# Designing a minibinder for a rosid TIR domain-containing protein

The target is a TIR domain-containing protein from rosids, possibly a single domain of it: MEAIKDSAATIAVISRRYADSRWCLEELARVVEYRKLLLPVFYQVDPSHVRKQKGPFEQDFLNLEERFGVEKVARWRRAMEKAGGISGWDSRIWE

The starting binder is an 84-residue miniprotein: NSVWVPKSNIVKLNGKPDPEKIIKVLLKFADEVDIDAVIVRELGENLIEITLFVYVKSDDEEEAAEKAERDGKELVKLFKEKLQ

This is the structural model for those sequences.
Amino acid sequence: MEAIKDSAATIAVISRRYADSRWCLEELARVVEYRKLLLPVFYQVDPSHVRKQKGPFEQDFLNLEERFGVEKVARWRRAMEKAGGISGWDSRIWE
Amino acid sequence: NSVWVPKSNIVKLNGKPDPEKIIKVLLKFADEVDIDAVIVRELGENLIEITLFVYVKSDDEEEAAEKAERDGKELVKLFKEKLQ
């Protein structure tokens, strides 16, 4: 049995403060690294800002890099890039 | 002066969860409370794990824990009402 294809999906609600805490980013990175099915919900944010770590996320990632170093934060940036590149649910459009 | 408090709840459903229905509940919940991050994992066997990351503009960890507990209970209630 293909565990990844039959395993649980992860739904992540990504809002403007998602990158304010490394805890949210750690969980997202785990999902991406385990190649689990990720269903992003972009709540009141532009998915392109998630993918590029711009807009509301730009300063948060700069702050994280100052605290933890660029190499450690790069893992979290890759997770955001992957999540922002998935066709998901955009709250500004849905309903 | 800001605290993120993770709060996890496991909810048993009457069948495999429908991601679209779960997303609808999450969006309704997000509109009603000031929650900025939620992760929902399907555990298999009709179980989901809901993790809230509650943002509190305070150094008072007890206040943050109480808010996270209230919001978690409300979200579980919404899931039971909407998803069975």
């Amino acid at each position: 049995m293909e565990a990844i294809k039959d395993s649980a999906a992860t739904i992540a609600v990504i809002s403007r403060r998602y990158a304010d805490s490394r805890w949210c980013l750690e969980e997202l990175a785990r999902v991406v690294e385990y190649r689990k099915l990720l269903l992003p919900v972009f709540y009141q944010v532009d998915p392109s800002h998630v993918r590029k770590q711009k807009g509301p996320f730009e300063q948060d990632f700069l702050n994280l890099e100052e605290r933890f170093g660029v190499e450690k934060v790069a893992r979290w940036r890759r997770a955001m890039e992957k999540a922002g590149g998935i066709s998901g649910w955009d709250s500004r459009i849905w309903e | 002066n800001s605290v993120w408090v993770p709060k996890s709840n496991i909810v048993k459903l009457n069948g495999k969860p429908d991601p679209e229905k779960i997303i609808k509940v999450l969006l309704k919940f997000a509109d009603e409370v000031d929650i900025d991050a939620v992760i929902v994992r399907e555990l298999g066997e009709n179980l989901i794990e809901i993790t809230l990351f509650v943002y509190v503009k305070s150094d008072d960890e007890e206040e943050a824990a109480e808010k996270a507990e209230r919001d978690g209970k409300e979200l579980v209630k919404l899931f039971k009402e909407k998803l069975q």

All structures and binding outcomes here are computed predictions, with no experiment behind them.

1. A37S+R41K probably leaves the binder holding the target about as tightly as the starting design does. Both mutations sit on the binder's second strand. Ser37 rests against target Tyr18 just as alanine did, while Lys41 meets target Thr10 and forms a salt bridge with Glu27, residues the arginine only grazed. The new charge pair brings no evident benefit, and neither mutation is kept.

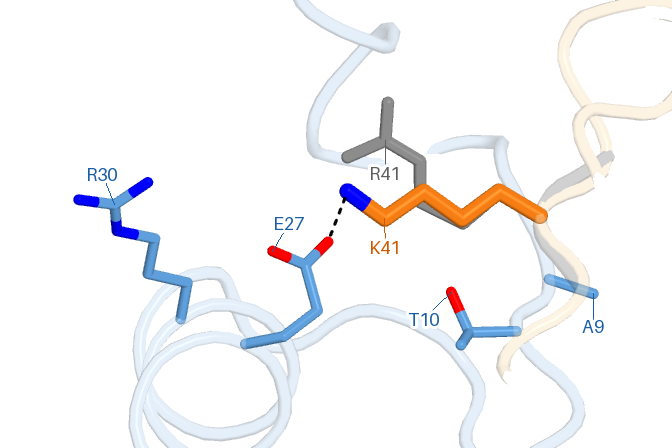
R41K beside target Ala9, Thr10, Glu27 and Arg30, with the old side chain gray, the new one orange and target residues blue. Throughout, dashed lines are the polar contacts of just the one model drawn; the text goes by what most predictions agree on, which may be fewer bonds.

2. The prediction for I23F+K24Y+Y55Q is sharply affinity-reducing. In the binder's first helix, Ile23 nestled among target Ile11, Val41, Trp89 and Trp94, and Lys24 lay against that same Trp94. On the third strand, Tyr55 touched target Arg17. The mutant cannot be placed reliably, so its contacts are unknown. Aromatic rings may overcrowd the hydrophobic patch, but any of the mutations could be responsible, and all are dropped.

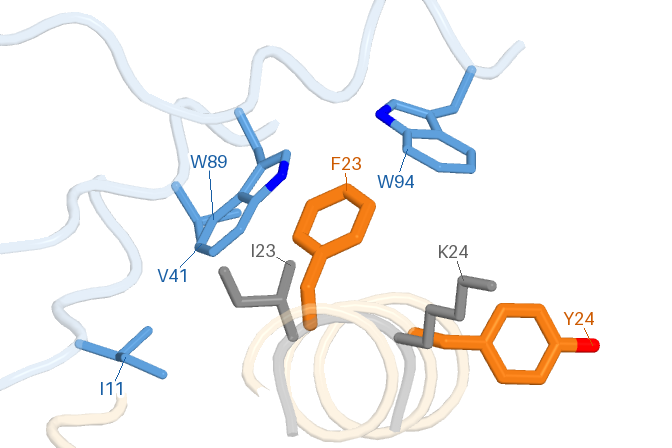
I23F and K24Y with target Ile11, Val41, Trp89 and Trp94.

3. The P19Y+R41K mutant should bind more avidly than the running best. In the first helix, Tyr19 keeps proline's contact with target Leu39 and also reaches Ala9, while binder Lys41 again pairs with target Glu27. Since the earlier mutant containing R41K gained nothing, tyrosine's broader surface is a plausible explanation, though it is not tested alone. Both mutations carry forward.

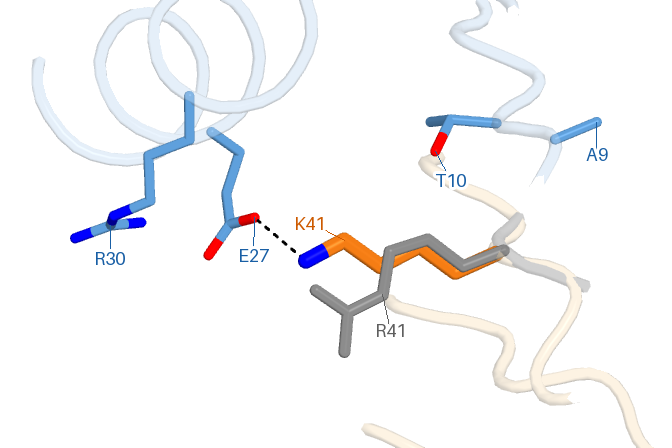
R41K among target Ala9, Thr10, Glu27 and Arg30.

4. The G44A+F53L variant is predicted to associate about as readily as the running best. Binder position 44 has no lasting target contact either way, and on the third strand Leu53 covers target Trp23 and Cys24 as phenylalanine did. An aromatic ring seems dispensable there, but the running best stays unchanged.

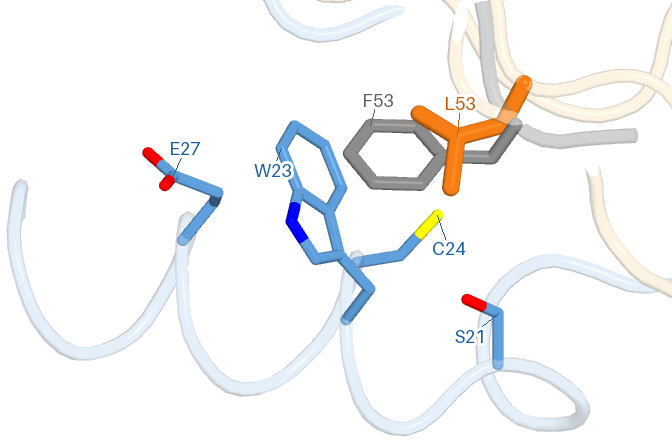
F53L near target Ser21, Trp23, Cys24 and Glu27.

5. Predicted binding after P6I is much the same. Isoleucine on the binder's first strand reaches target Trp23, where proline had no steady partner. An extra hydrophobic contact does not automatically improve an interface, and Pro6 stays.

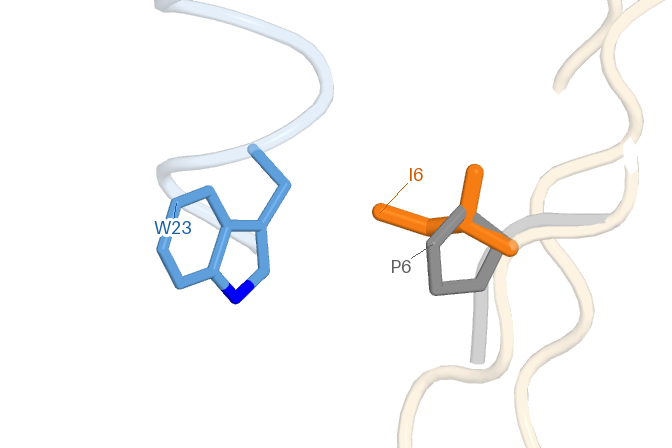
P6I next to target Trp23.

6. I35N+D36V probably tightens the binder's grip. On the second strand, Ile35 only brushed target Ser15, whereas Asn35 settles against target Tyr18 and Cys24. Val36 gives up aspartate's salt bridge to target Arg17 and backbone hydrogen bond to Ser15, and leans on Val13 instead. The whole binder shifts, bringing its Leu26 and Val38 onto target Ile11, with Val38 pairing backbone to backbone. Valine favors strands and suits a nonpolar neighbor, which may support this new seating. The pair is kept.

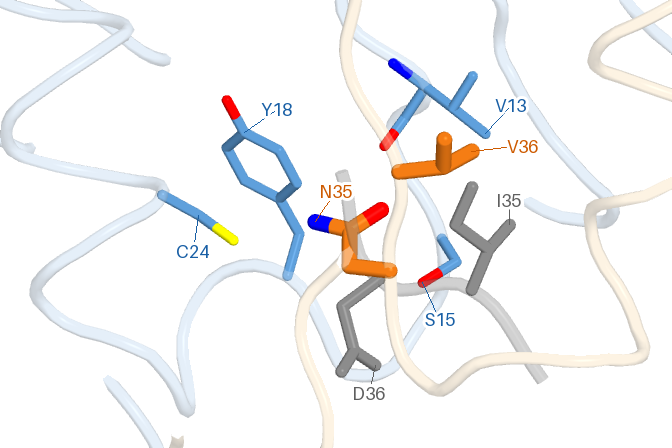
D36V and I35N with target Val13, Ser15, Tyr18 and Cys24, the old binder overlaid on the new pose.

7. N35A+V36D is computed to be strongly affinity-reducing. Binder Ala35 loses asparagine's contacts with target Tyr18 and Cys24, and Asp36 leaves target Val13 to rejoin Ser15 and Arg17. The binder moves again, and its Trp4 loses its hydrogen bonding to target Asp20. Recovering the salt bridge apparently cannot replace the arrangement that Asn35 and Val36 support together, so both remain.

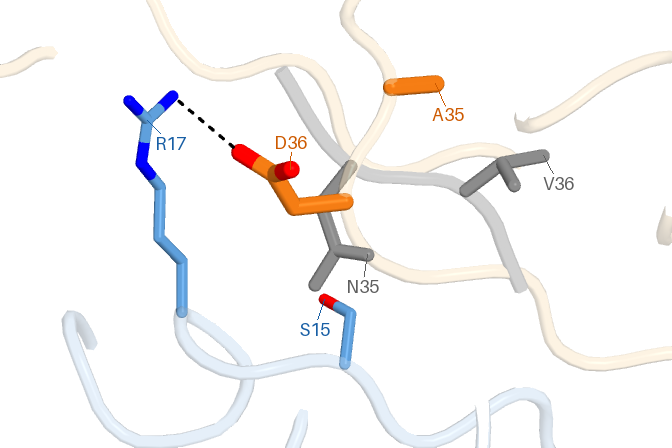
V36D and N35A with target Ser15 and Arg17, the old binder overlaid on the new pose.

8. The L27N+V40L mutant should bind less avidly than the running best. In the first helix, Leu27 touched target Val41, Tyr43 and Trp94, and the polar asparagine lets go of Val41. Binder Leu40 preserves valine's backbone pairing with target Ala8 and Ala9, although nearby binder Glu42 slips off Ala8. Poorer coverage of the hydrophobic patch is a likely cause, but the effects cannot be separated. Both are discarded.

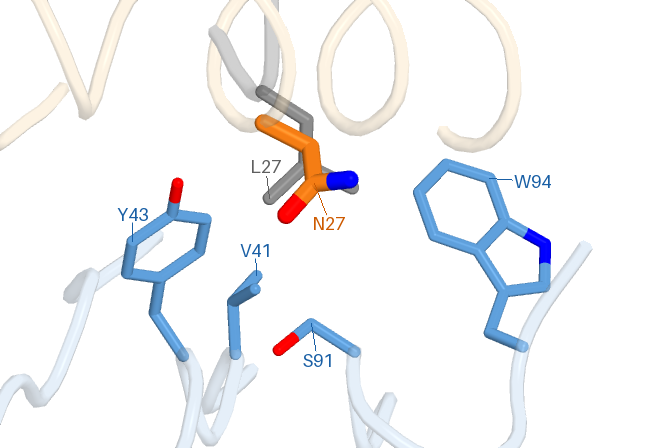
L27N facing target Val41, Tyr43, Ser91 and Trp94.

9. The A37S variant is expected to associate more readily than the running best. Alanine only skimmed target Ile11 and Glu27, whereas serine's hydroxyl forms a hydrogen bond with that glutamate. The same mutation appeared in mutant 1 without benefit, but there it faced target Tyr18. The binder's intervening shift seems to have given it a suitable partner. Ser37 joins the running best.

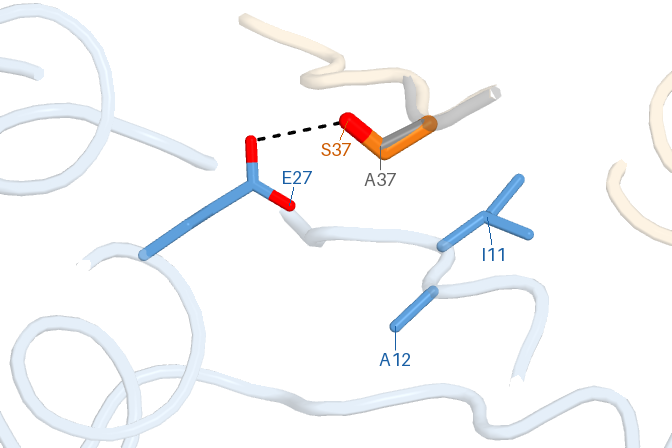
A37S beside target Ile11, Ala12 and Glu27.

10. Modelled binding after K41N is weaker. In the current pose, binder Lys41 lies against target Asp6, while the shorter asparagine hardly reaches Asp6, Ser7 or Ala8. Binder Glu42 also loses touch with target Ala8. A long, positive side chain plausibly suits this acidic neighbor, even without a salt bridge, and Lys41 is retained.

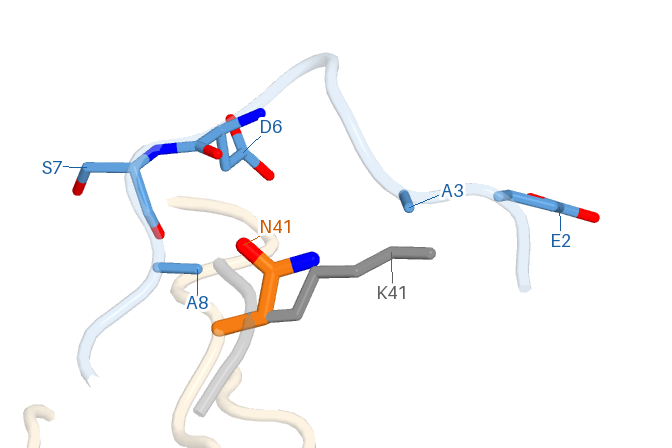
K41N near target Glu2, Ala3, Asp6, Ser7 and Ala8.

11. I39L+Y55A probably loosens the binder's hold. On the second strand, Ile39 sat against target Ala3 and Ile4, but leucine makes only glancing contact with target Ala8 through Thr10. Ala55 forfeits tyrosine's packing against target Trp23 and its hydrogen bond to Glu27. Hydrogen bonds from binder Ser37 to target Glu27 and binder Trp4 to target Asp20 also disappear. Either mutation could account for the decline, and neither is kept.

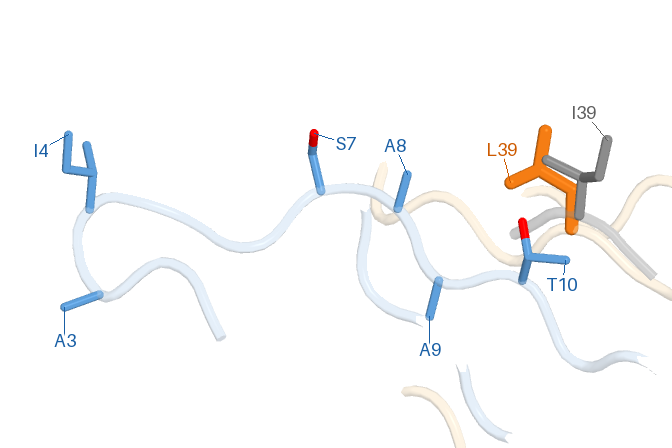
I39L with target Ala3, Ile4, Ser7, Ala8, Ala9 and Thr10.

12. The prediction for K57R+D71E+E74L is affinity-enhancing. On the third strand, Arg57 keeps lysine's salt bridge to target Asp20 and also lies against target Arg17. Those arginines share a charge, but their flat guanidinium groups can in principle stack. Binder Asn35 gains a hydrogen bond to the backbone of target Val13. Positions 71 and 74, in the binder's second helix, have no steady target contact before or after, so contacts cannot explain any part they play. All three carry forward.

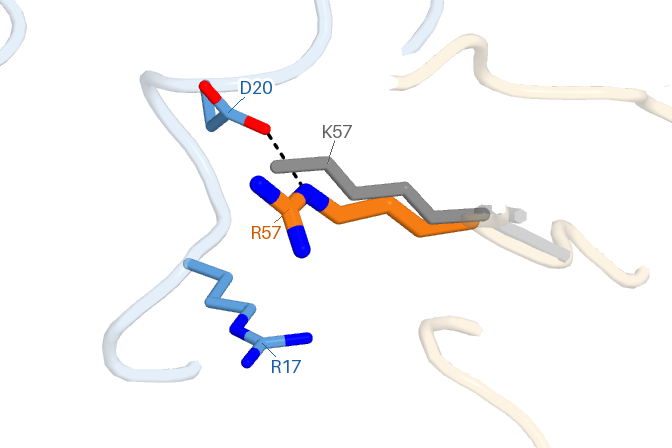
K57R alongside target Arg17 and Asp20.

13. The Y19D+V40A mutant should bind far less avidly than the running best. Binder Asp19 still touches target Leu39 but loses Ala9, and Ala40 keeps its backbone pairing with target Ala9 but not Ala8. Binder Leu27 and Val38 also lose their packing against target Val41 and Ile11, respectively. A charge beside a nonpolar surface and a poorer strand-forming residue could both contribute. The mutant is set aside.

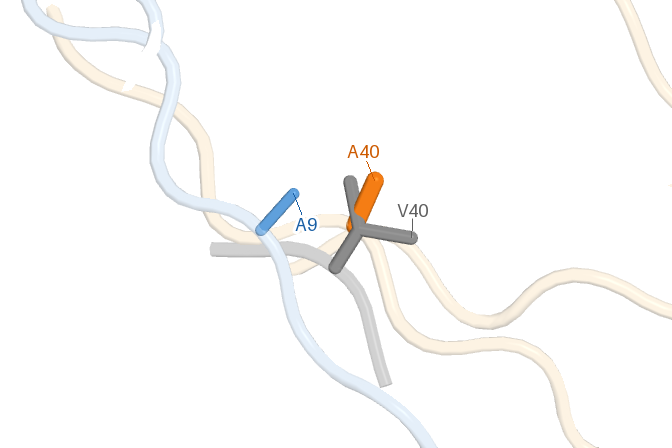
V40A next to target Ala9.

14. The V25I+L47F variant is modelled as associating about as readily as the running best. Neither position, in the binder's first helix and third strand respectively, engages the target steadily with its old or new side chain. That fits the neutral result, and neither change is adopted.

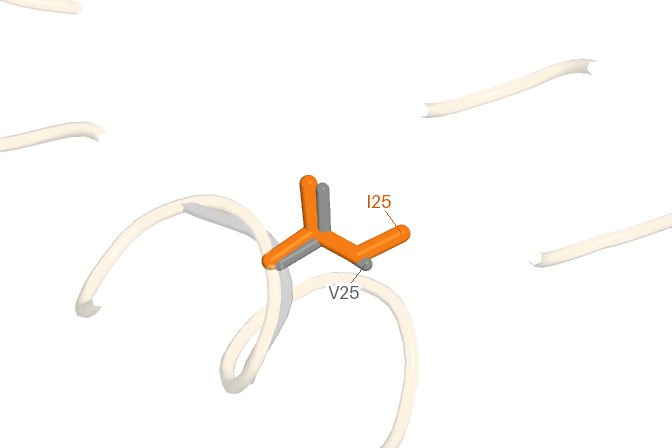
V25I, with no target residue close enough to be drawn.

15. Expected binding after P6I+R57K+L75I is essentially unchanged. Binder Ile6 touches target Trp23, as proline does in this pose, and position 75 remains out of contact. Lys57 keeps the salt bridge to target Asp20 but stops packing against Arg17, and binder Asn35 loses its bond to target Val13. This cautions against crediting arginine alone for the gain in mutant 12. The running best stands.

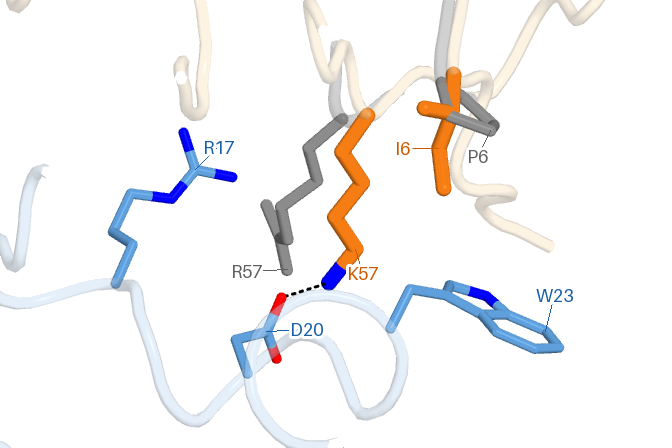
R57K and P6I with target Arg17, Asp20 and Trp23.

16. L26Y+E42H+Y55H probably leaves the binder attached much less tightly. In the first helix, Tyr26 meets target Val13 in place of leucine's partner, Ile11. His42 scarcely reaches target Ala8, where glutamate rested, while His55 preserves tyrosine's contacts with target Trp23, Cys24 and Glu27. Binder Trp4 loses its packing against target Arg17 and a hydrogen bond to Asp20. The bulk at position 26 is one suspect, and the whole set is rejected.

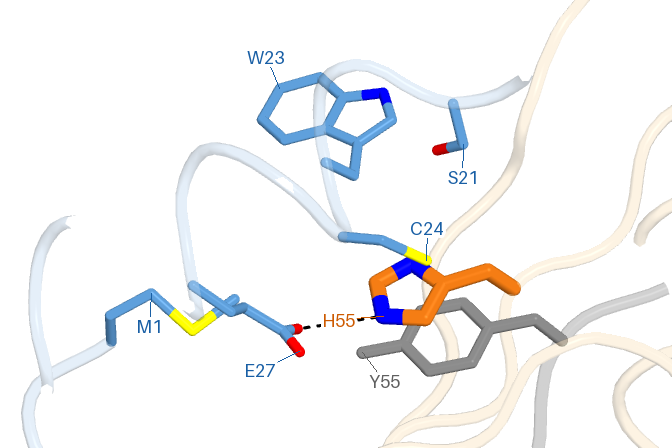
Y55H among target Met1, Ser21, Trp23, Cys24 and Glu27.

17. S37T+Y55L is computed to be roughly affinity-neutral. Binder Thr37 keeps serine's hydrogen bond to target Glu27 and adds packing there. Leu55 holds on to target Trp23, joined by binder Phe53, but gives up target Cys24 and Glu27. Tyrosine's hydrogen bond thus looks dispensable, at least with threonine present. Neither mutation is taken up.

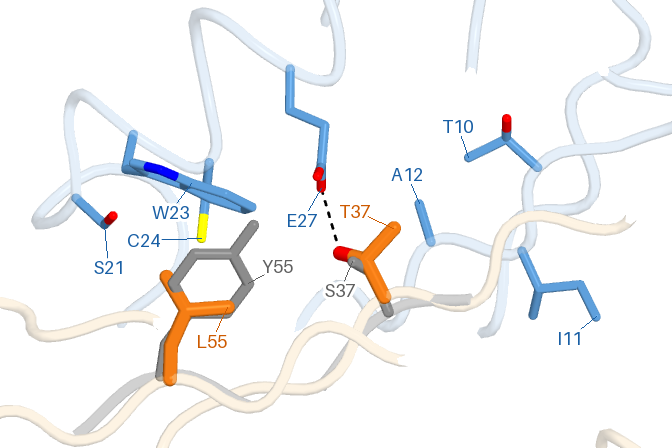
Y55L and S37T with target Thr10, Ile11, Ala12, Ser21, Trp23, Cys24 and Glu27.

18. The L26W mutant should bind far less avidly than the running best. Like tyrosine before it, tryptophan trades target Ile11 for Val13. Binder Trp4 again loses target Arg17 and a hydrogen bond to Asp20, and binder Asn35 loses its bond to the target backbone. This time the mutation acts alone, suggesting that a large ring here disturbs the fit well beyond its neighbors. Leu26 stays.

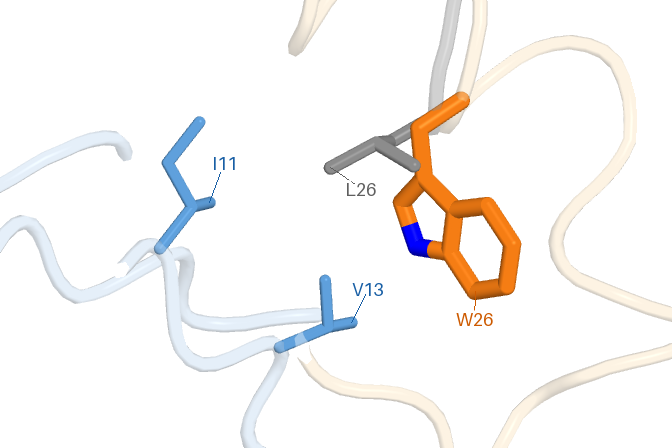
L26W beside target Ile11 and Val13.

The best design overall is mutant 12, which carries P19Y+I35N+D36V+A37S+R41K+K57R+D71E+E74L. Its interface is modelled with confidence, and it is predicted to bind far better than the starting design.

Its sequence is: NSVWVPKSNIVKLNGKPDYEKIIKVLLKFADEVDNVSVIVKELGENLIEITLFVYVRSDDEEEAAEKAEREGKLLVKLFKEKLQ

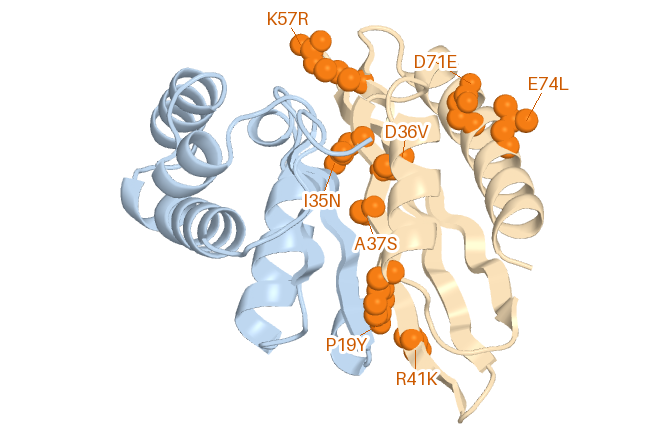
The final complex, with the target pale blue, the binder pale orange and side chains that differ from the start as orange spheres.

So what does this target want? The predictions favor a first helix that covers its hydrophobic surface: binder Tyr19 on target Ala9 and Leu39, binder Leu26 on target Ile11, and binder Ile23 and Leu27 around target Val41 and Trp94. Medium-sized aliphatic side chains appear to suit positions 23, 26 and 27. A large aromatic at 26 is the clearest thing to avoid. Aspartate at 19, asparagine at 27 and rings at 23 and 24 also fare poorly, though they appear only in combinations.

Along the binder's second strand, the predictions favor valines at 38 and 40 pairing with the target backbone, Asn35 together with a nonpolar Val36, and Ile39 against target Ala3 and Ile4. Single mutations support a small hydroxyl side chain at 37 for target Glu27, and lysine over asparagine at 41 beside target Asp6. Restoring aspartate at 36 while trimming 35 to alanine is strongly disfavored, despite the salt bridge it offers.

Around the target helix bearing Trp23, the favored designs keep a sizeable side chain at binder position 55 and a positive one, lysine or arginine, at 57 for target Asp20. They also preserve the hydrogen bond from binder Trp4 to that aspartate: every mutant that loses it is predicted to bind more weakly.